# Reshaping a minibinder against bacterial IF-3

The starting design is a 65-residue minibinder with three helices, and the calculation finds no reliable way to seat it on its target. That target is bacterial translation initiation factor IF-3.

Target sequence: MEVVVIKEYRINEEIRARKVRLIDEDGKQIGIVDLDEALRIANEKQLDLVEVAAEADPPVCRLMDYGKYRYELKKKMKQSKSKPKGAVVKEIRMRPKIEEHDYRFKLKNIREFLQDGYKVKVSMIFRGRELSYAEDGKGILMKIVEETKDLGRLEWGPRAEGWSISVMLSPK

Starting binder: SLYEIIERLLEMLKNSDPEEAEKIFREMIQFLVEFGPFVNEEDLPPIREFGELYEKKREELERRQ

Computed backbone of the complex, before any changes:
């Protein structure tokens, strides 16, 4: 199963668009406004401006209490009657030429899974000529082990598995 | 030398069927995990050729299934 990189929403000052389609806290479209105006409206209502659809033209932003939204979402997920987390292994895949931005998102996901009690298998996938970057790829895996050792431990690896090199991380 | 080992693995891969290729690829990966720090720029071309050839053999095997 592929690991989905969780896309973080940009909020408030993180938003880079000049104009946004603004939707209020009740779901009503206010219209297309300048970013500064959207931020002012959010501030007046003591809400966050959240870029929910960055790919739209103009990007779509919604007013909401983002902290409360995330809390309720997290609470809803915890009330699910799923398997014990220790029986589930999350797999995160990457390529040896991964760019810094994607690396940071994958690392954030690894750290969150460990905090939530999941084991995480991190796989470096080599295709074609990328095999010549095997040492670089192994280095990236070991960097991840180091950058997650406050939350987990290296259970095994680096180990060759098919066309990949993998490590398994267990939560502390 | 590491070049000679790499060339031997490449030759084995060239002469392998797709199922044998999986074992040979695992051996190459294990070799690179263990000896990667000592691989020089001169060793890279046969490693790239190996990776490309293995990918072709893997695609052939997947097509049979």
């Amino acid at each position: 199963m592929e690991v989905v990189v969780i896309k973080e929403y940009r909020i408030n000052e993180e938003i880079r668009a000049r104009k946004v389609r603004l939707i209020d806290e009740d779901g009503k479209q206010i219209g297309i406004v300048d970013l500064d105006e959207a931020l002012r409206i959010a501030n007046e209502k003591q809400l966050d401006l959240v870029e929910v659809a960055a790919e739209a033209d103009p990007p779509v932003c919604r007013l909401m209490d983002y902290g409360k939204y995330r809390y309720e979402l997290k609470k809803k997920m915890k009330q699910s009657k799923s398997k014990p987390k220790g029986a589930v292994v999350k797999e995160i895949r990457m390529r040896p030429k991964i760019e810094e931005h994607d690396y940071r998102f994958k690392l954030k996901n690894i750290r969150e899974f460990l905090q939530d009690g999941y084991k995480v298998k991190v796989s470096m996938i080599f295709r074609g000529r990328e095999l010549s970057y095997a040492e670089d790829g192994k280095g990236i895996l070991m960097k991840i082990v180091e950058e997650t050792k406050d939350l987990g431990r290296l259970e095994w690896g680096p180990r060759a598995e098919g066309w990949s090199i993998s490590v398994m991380l267990s939560p502390k | 030398s590491l070049y000679e080992i790499i060339e031997r693995l490449l030759e084995m891969l060239k002469n392998s069927d797709p199922e044998e290729a999986e074992k040979i690829f695992r051996e190459m990966i294990q070799f690179l995990v263990e000896f990667g720090p000592f691989v020089n720029e001169e060793d890279l071309p046969p490693i790239r050729e190996f990776g490309e050839l293995y990918e072709k053999k893997r695609e052939e095997l997947e097509r049979r299934q």

None of these binders has been made or tested, so every structure and outcome here is a prediction. Each trial mutates the working design, meaning the best binder so far. Residues numbered above 65 always belong to the target, and the others named here belong to the binder.

## 1. What does E55D do in helix 3?

It is predicted to improve binding and becomes the working design. The binder now settles into a defined position, with D55 lying against target G128, hydrogen bonding to the backbone of G128 and R129, and forming a salt bridge with R129. These residues begin a target helix, where exposed backbone NH groups plausibly suit a short, acidic side chain.

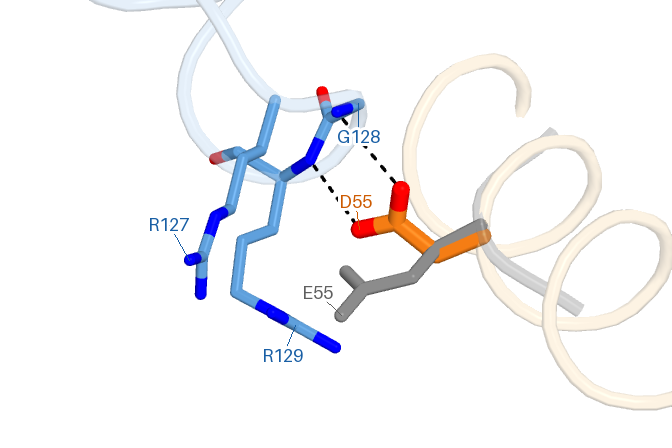
E55D near target R127, G128 and R129, with the old binder laid onto the new pose, the old side chain gray, the new one orange and target residues blue. Each close-up shows one of several predicted models, with close polar atoms joined by dashes; the text follows the consensus of the predictions, so the two can differ.

## 2. How does E22S+I29L fare in helix 2?

The calculation favors the pair, and both are kept. E22's hydrogen bond to target W163 gives way to a glancing contact from serine. I29 rests against target F126, L131 and A160, while leucine keeps F126 and L131 and trades A160 for W163, S164 and I165.

Nearby, Q30 gains a hydrogen bond to the A160 backbone, V33 moves from A160 to P158, and I47 leaves S132. Leucine's shape probably fits this largely hydrophobic patch better, although neither mutation is tried alone.

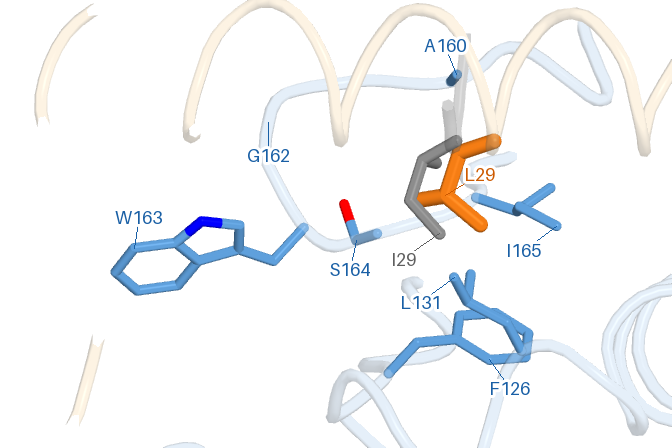
I29L among target F126, L131, A160, W163, S164 and I165.

## 3. What happens with F25I+G36H?

These helix 2 mutations are predicted to be highly damaging and are dropped. F25 spreads across target F126, R127, G128, L131 and W163, but isoleucine reaches only W163. H36 hydrogen bonds to target E135, which glycine only grazed, while the binder shifts and P37 loses touch with E135. Losing the broad aromatic ring is a likely cause, though the histidine may contribute.

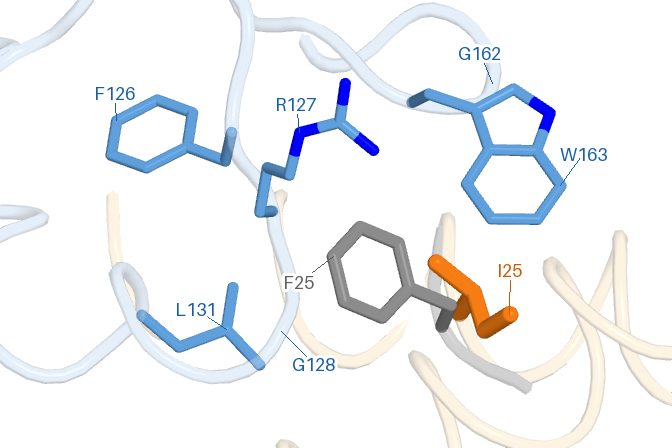
F25I beside target F126, R127, G128, L131 and W163.

## 4. What comes of Q30L+V33I+G51Q+E62H?

The set is strongly disfavored, so the working design stands. The binder can no longer be placed reliably. In helix 2, leucine cannot replace Q30's hydrogen bond to target A160, and isoleucine adds bulk where V33 meets P158 and I165. In helix 3, G51 skims target G128, R129 and L131, perhaps leaving no room for glutamine, while E62 has no lasting contact. The blame cannot be pinned on one mutation.

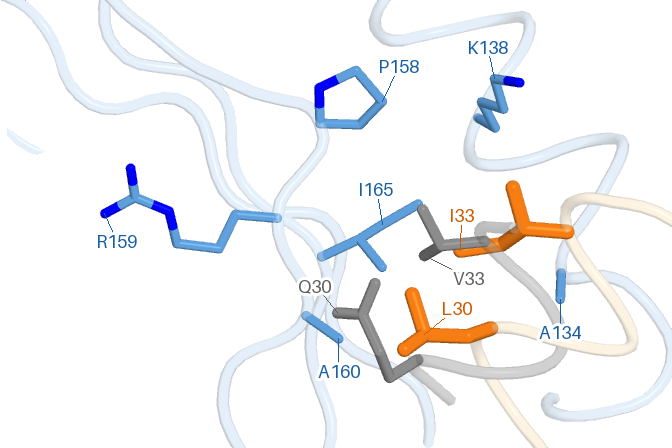
V33I and Q30L with target K138, P158, A160 and I165.

## 5. Does the reversal D55E matter now?

It is predicted to diminish binding sharply, and aspartate stays. Glutamate leans on target R129 but loses the hydrogen bonds to the G128 and R129 backbone. F25 also loses R127, and new contacts from M28 to L131 and I47 to S132 do not compensate. Since the charge is unchanged, the extra methylene group probably puts the carboxylate in the wrong place.

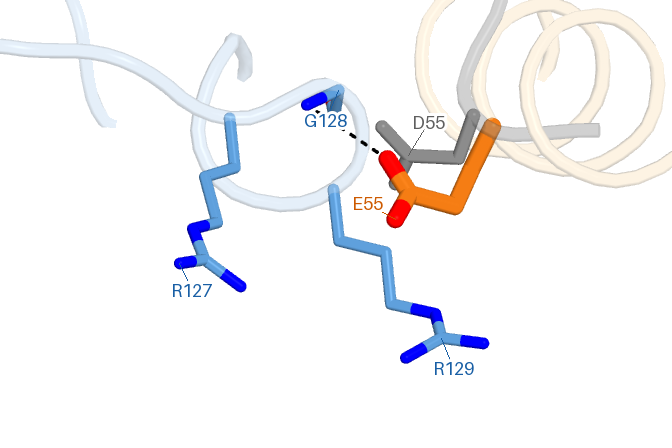
D55E beside target R127, G128 and R129.

## 6. Where does E19G+P37K+L44M+R64N lead?

This combination is predicted to be advantageous and is carried forward. In helix 3, M44 reaches target S132, where leucine had no steady contact. In helix 2, P37's packing against target E135 becomes a backbone hydrogen bond from K37, plausibly because lysine has the backbone NH that proline lacks. Positions 19 and 64 stay off the interface. Either new contact could explain the gain.

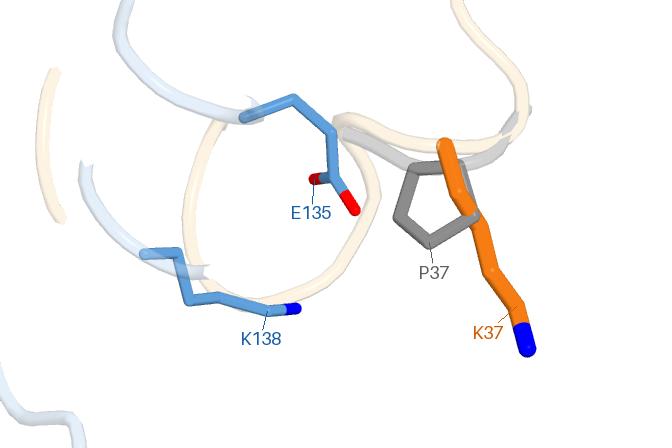
P37K near target E135 and K138.

## 7. What is the effect of I6L+K23R+L61A?

Together they are predicted to boost binding, and all three join the working design. They sit in helices 1, 2 and 3, respectively, and none holds a contact with the target before or after. The contacts do not explain this result.

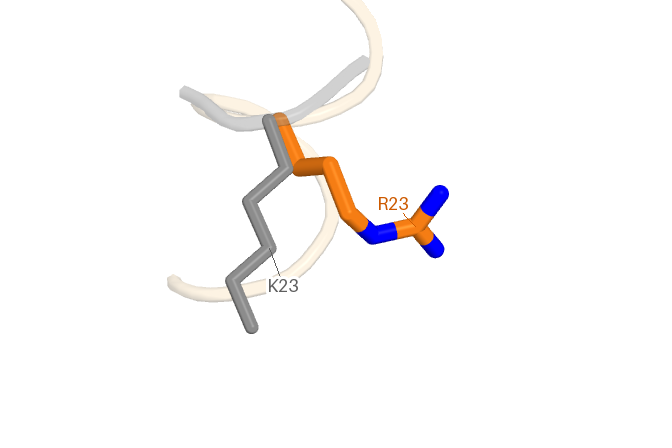
K23R, with no target residue close enough to draw.

## 8. Does A21L make a difference?

It is predicted to be tolerated, with little change, and is not adopted. Neither alanine nor leucine engages the target from this helix 2 position, which suggests that the added bulk lies clear of the interface.

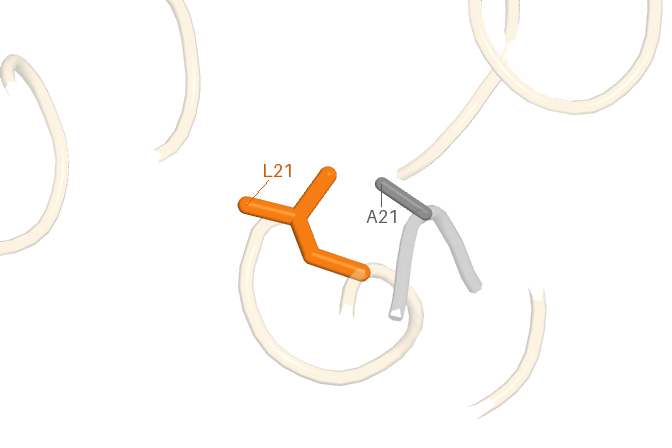
A21L, with no target residue near enough to show.

## 9. How does the design respond to R26M+M28F+P46V+I47V?

Predicted binding is badly impaired, and the set is discarded. In helix 2, M26 keeps arginine's contact with target G162 but loses A160, while F28 presses on L131, which methionine only brushed. In helix 3, V47 still meets L131 and position 46 remains out of contact.

Elsewhere, Y54 gains packing against W163, but F25 loses F126, V33 loses P158 and Q30 loses its hydrogen bond to A160. The combination seems to disturb how helix 2 sits.

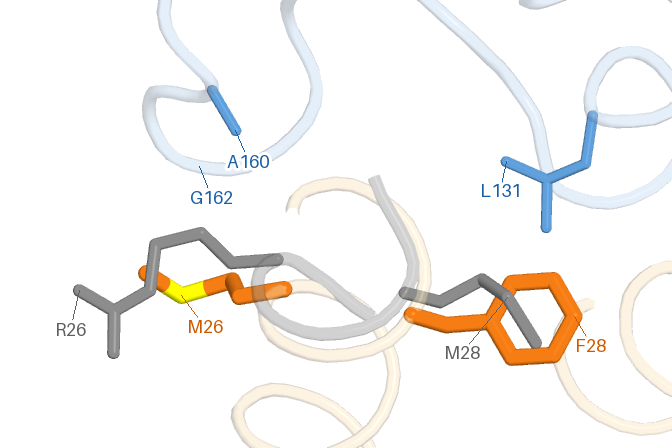
R26M and M28F with target L131, A160 and G162.

## 10. What does L29V change?

This single mutation is strongly disfavored by the calculation, so L29 remains. Leucine nestles against target F126, L131, W163, S164 and I165. Valine loses F126 and W163 and only grazes the rest. Its neighbors rearrange too, with Q30 losing its bond to A160 and V33 sliding from P158 to R159 and A160. Valine is shorter than leucine and, like the original isoleucine, branches next to the backbone, so both reach and shape probably matter here.

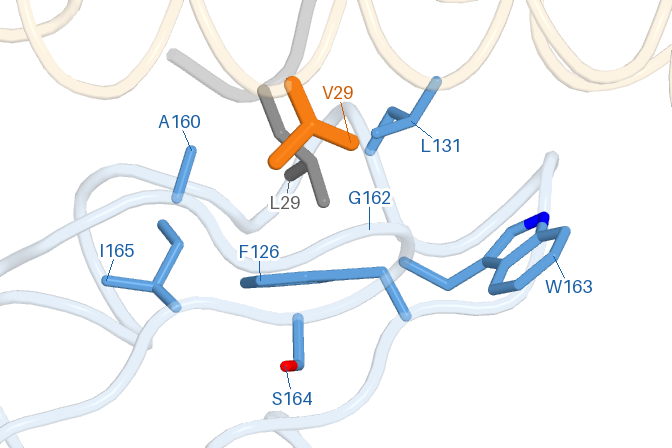
L29V among target F126, L131, W163, S164 and I165.

## 11. What follows from M28W+M44N+G51E?

The trio is predicted to be severely damaging and is not kept. No dependable binding position emerges. M28 and G51 lie just within reach of target L131, so much larger side chains could crowd it, and asparagine may be too short to replace M44 against S132. Both trials that enlarge G51 unseat the binder, which suggests a tight space, although neither isolates that mutation.

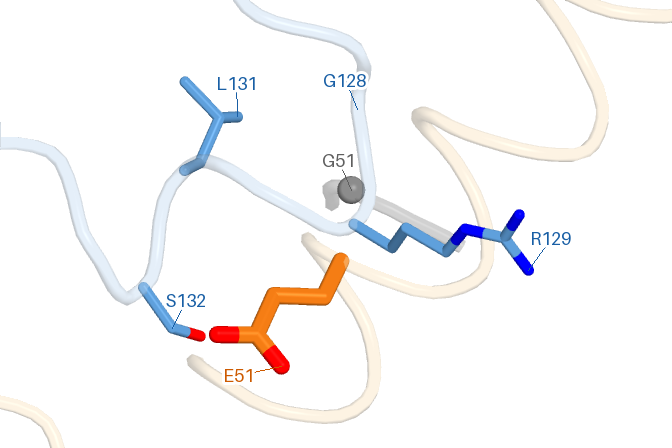
G51E near target G128, R129, L131 and S132, with the variant laid onto the earlier design's pose.

## 12. How does R26E+F35N+E41A+I47V compare?

The calculation heavily disfavors it, leaving the working design unchanged. E26 keeps arginine's contacts with target A160 and G162, adding E161 and a hydrogen bond to the G162 backbone. In helix 3, A41 picks up S132 as M44 loses it, and V47 stays against L131. Position 35 in helix 2 makes no steady contact either way. These modest changes do not explain so large a drop.

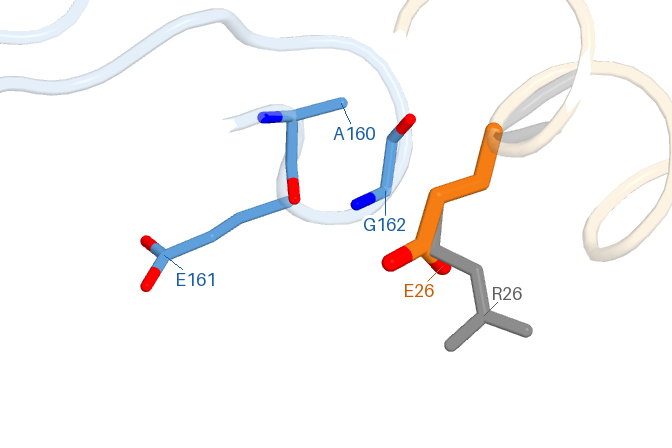
R26E beside target A160, E161 and G162.

## 13. What about S16A+K56E?

Predicted binding is essentially unchanged, and the pair is left out. Position 16 is in a loop and position 56 in helix 3, both without lasting target contacts. Y54 gains packing against target W163, with no evident benefit.

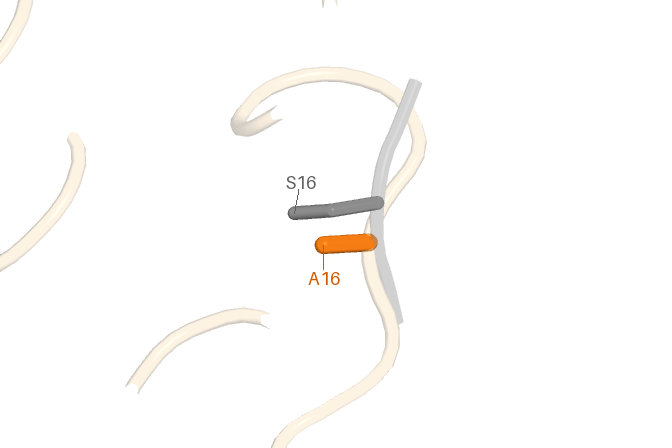
S16A, with no target residue close enough to appear.

## 14. What does R26E do alone?

It is predicted to be tolerated but offers no clear gain, so arginine stays. Glutamate again meets target A160, E161 and G162 and hydrogen bonds to the G162 backbone. An extra hydrogen bond need not help, especially if it brings like charges together. This result also suggests that the drop in trial 12 comes from the other mutations, or from their combination with R26E.

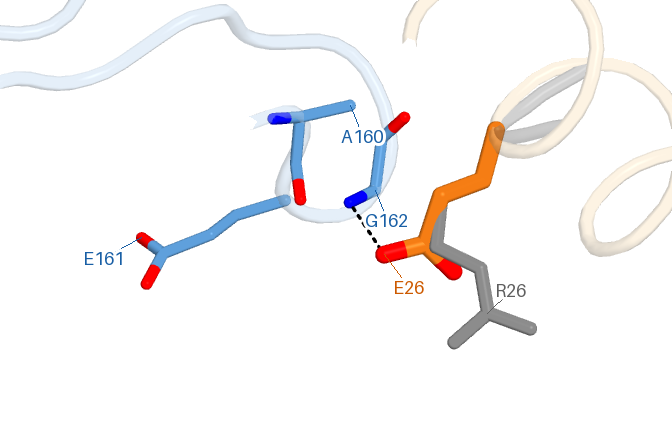
R26E with target A160, E161 and G162.

## 15. How does F25H+P45R+Y54H turn out?

It is predicted to impair binding greatly and is set aside. Of F25's broad footprint, histidine retains only target W163. In helix 3, H54 loses tyrosine's hydrogen bond to W163, while position 45 stays off the target. D55 also loses its bond to the R129 backbone, though E52 now meets R129 and I47 meets S132. As in trial 3, replacing F25 accompanies a large loss, suggesting that this patch prefers a broad, nonpolar ring.

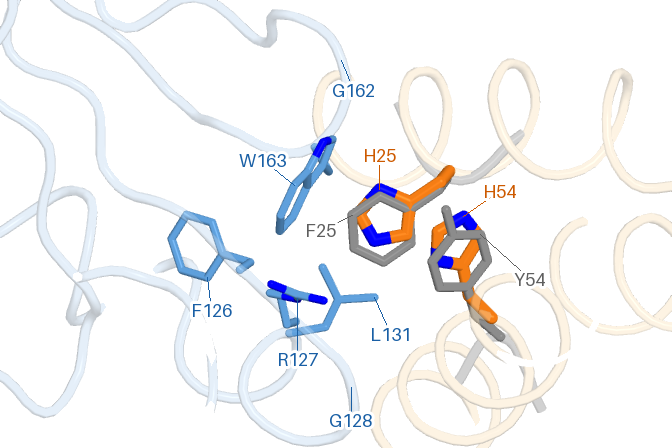
F25H and Y54H near target F126, R127, G128, L131 and W163.

## 16. What does E7Q+A21L+R26W+F35Y bring?

The set is favored by the calculation and becomes the working design. Only position 26 contacts the target. Where arginine lay against A160 and G162, tryptophan covers A160 and E161 and hydrogen bonds to the A160 backbone. Q30 gives up its contacts with A160, V33 leaves P158, and D55 gains packing against R129.

Tryptophan's flat ring and NH donor plausibly suit this stretch of target strand. Still, although A21L alone changes little, indirect help from E7Q in helix 1 or F35Y in helix 2 cannot be excluded.

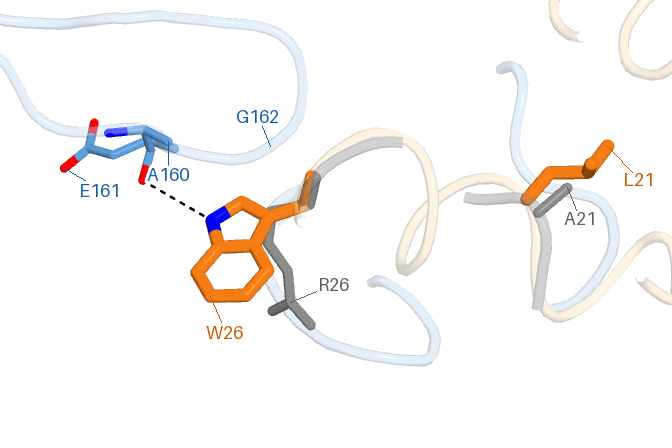
R26W and A21L with target A160, E161 and G162, the old binder laid onto the new pose.

## 17. What happens to helix 3 with E52K+D55P?

The pair is predicted to be very damaging and is rejected. The binder loses its defined position. Proline cannot reproduce D55's hydrogen bonds to target G128 and R129 or its salt bridge with R129, and it may distort the helix. E52 only brushes R129, but a lysine there could add charge repulsion.

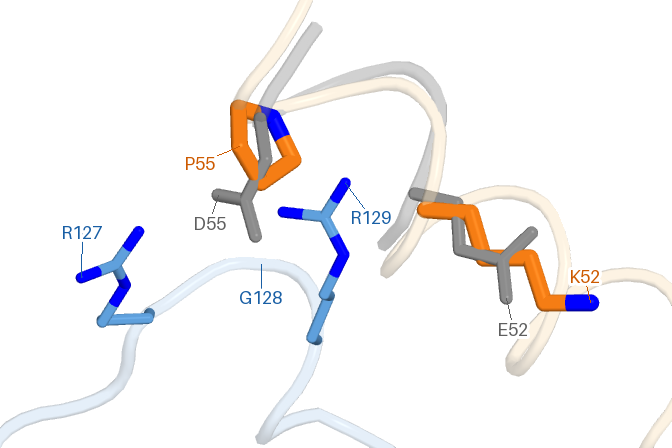
D55P and E52K near target R127, G128 and R129, with the variant laid onto the earlier design's pose.

## 18. What results from W26N+M28W+L32N+Q65N?

Predicted binding diminishes steeply, and none of these mutations is kept. Again the binder has no reliable placement. Small, polar asparagines replace W26, which covers target A160 and E161, and L32, which rests on L131 and A134. Tryptophan may also be too bulky for M28's place against L131. Q65, at the end of the chain, has no steady contact, so the helix 2 mutations are the likelier causes.

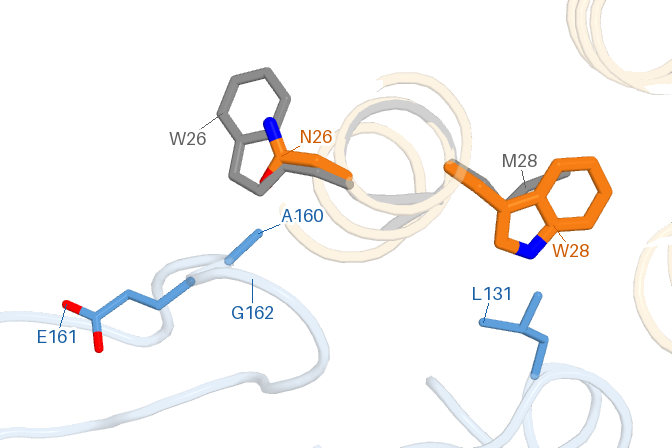
W26N and M28W near target L131, A160, E161 and G162, with the variant laid onto the earlier design's pose.

## The final design and what IF-3 wants

The best design is the one from trial 16. It carries I6L+E7Q+E19G+A21L+E22S+K23R+R26W+I29L+F35Y+P37K+L44M+E55D+L61A+R64N, has a confidently modelled interface, and is predicted to bind far better than the start.

Final binder: SLYEILQRLLEMLKNSDPGELSRIFWEMLQFLVEYGKFVNEEDMPPIREFGELYDKKREEAERNQ

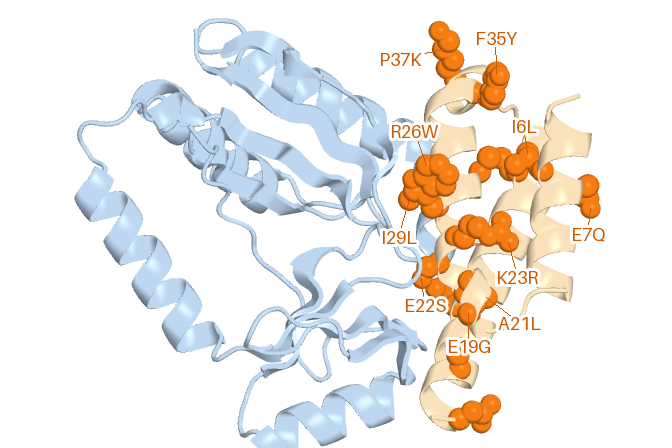
The final complex, with the target pale blue, the binder pale orange and side chains that differ from the start as orange spheres.

The predictions favor a hydrophobic face around target L131, edged with well-placed hydrogen bonds. The clearest evidence, from single mutations, supports aspartate at binder position 55 to meet the G128 and R129 backbone, and leucine at 29 to fill the patch formed by F126, L131, W163 and I165.

Combined mutations point less directly to phenylalanine at 25 for broad packing, tryptophan at 26 along target A160 and E161, and tyrosine at 54 to hydrogen bond with W163. The binder's nonpolar M28, L32, I47 and F50 surround L131, M44 reaches S132, and the backbones of V33 and K37 bond to K138 and E135, respectively.

The predictions argue against lengthening D55 or shortening L29, even by one carbon. With less certainty, they also disfavor replacing F25, placing proline at 55, making position 32 polar, and adding bulk at 28 or 51.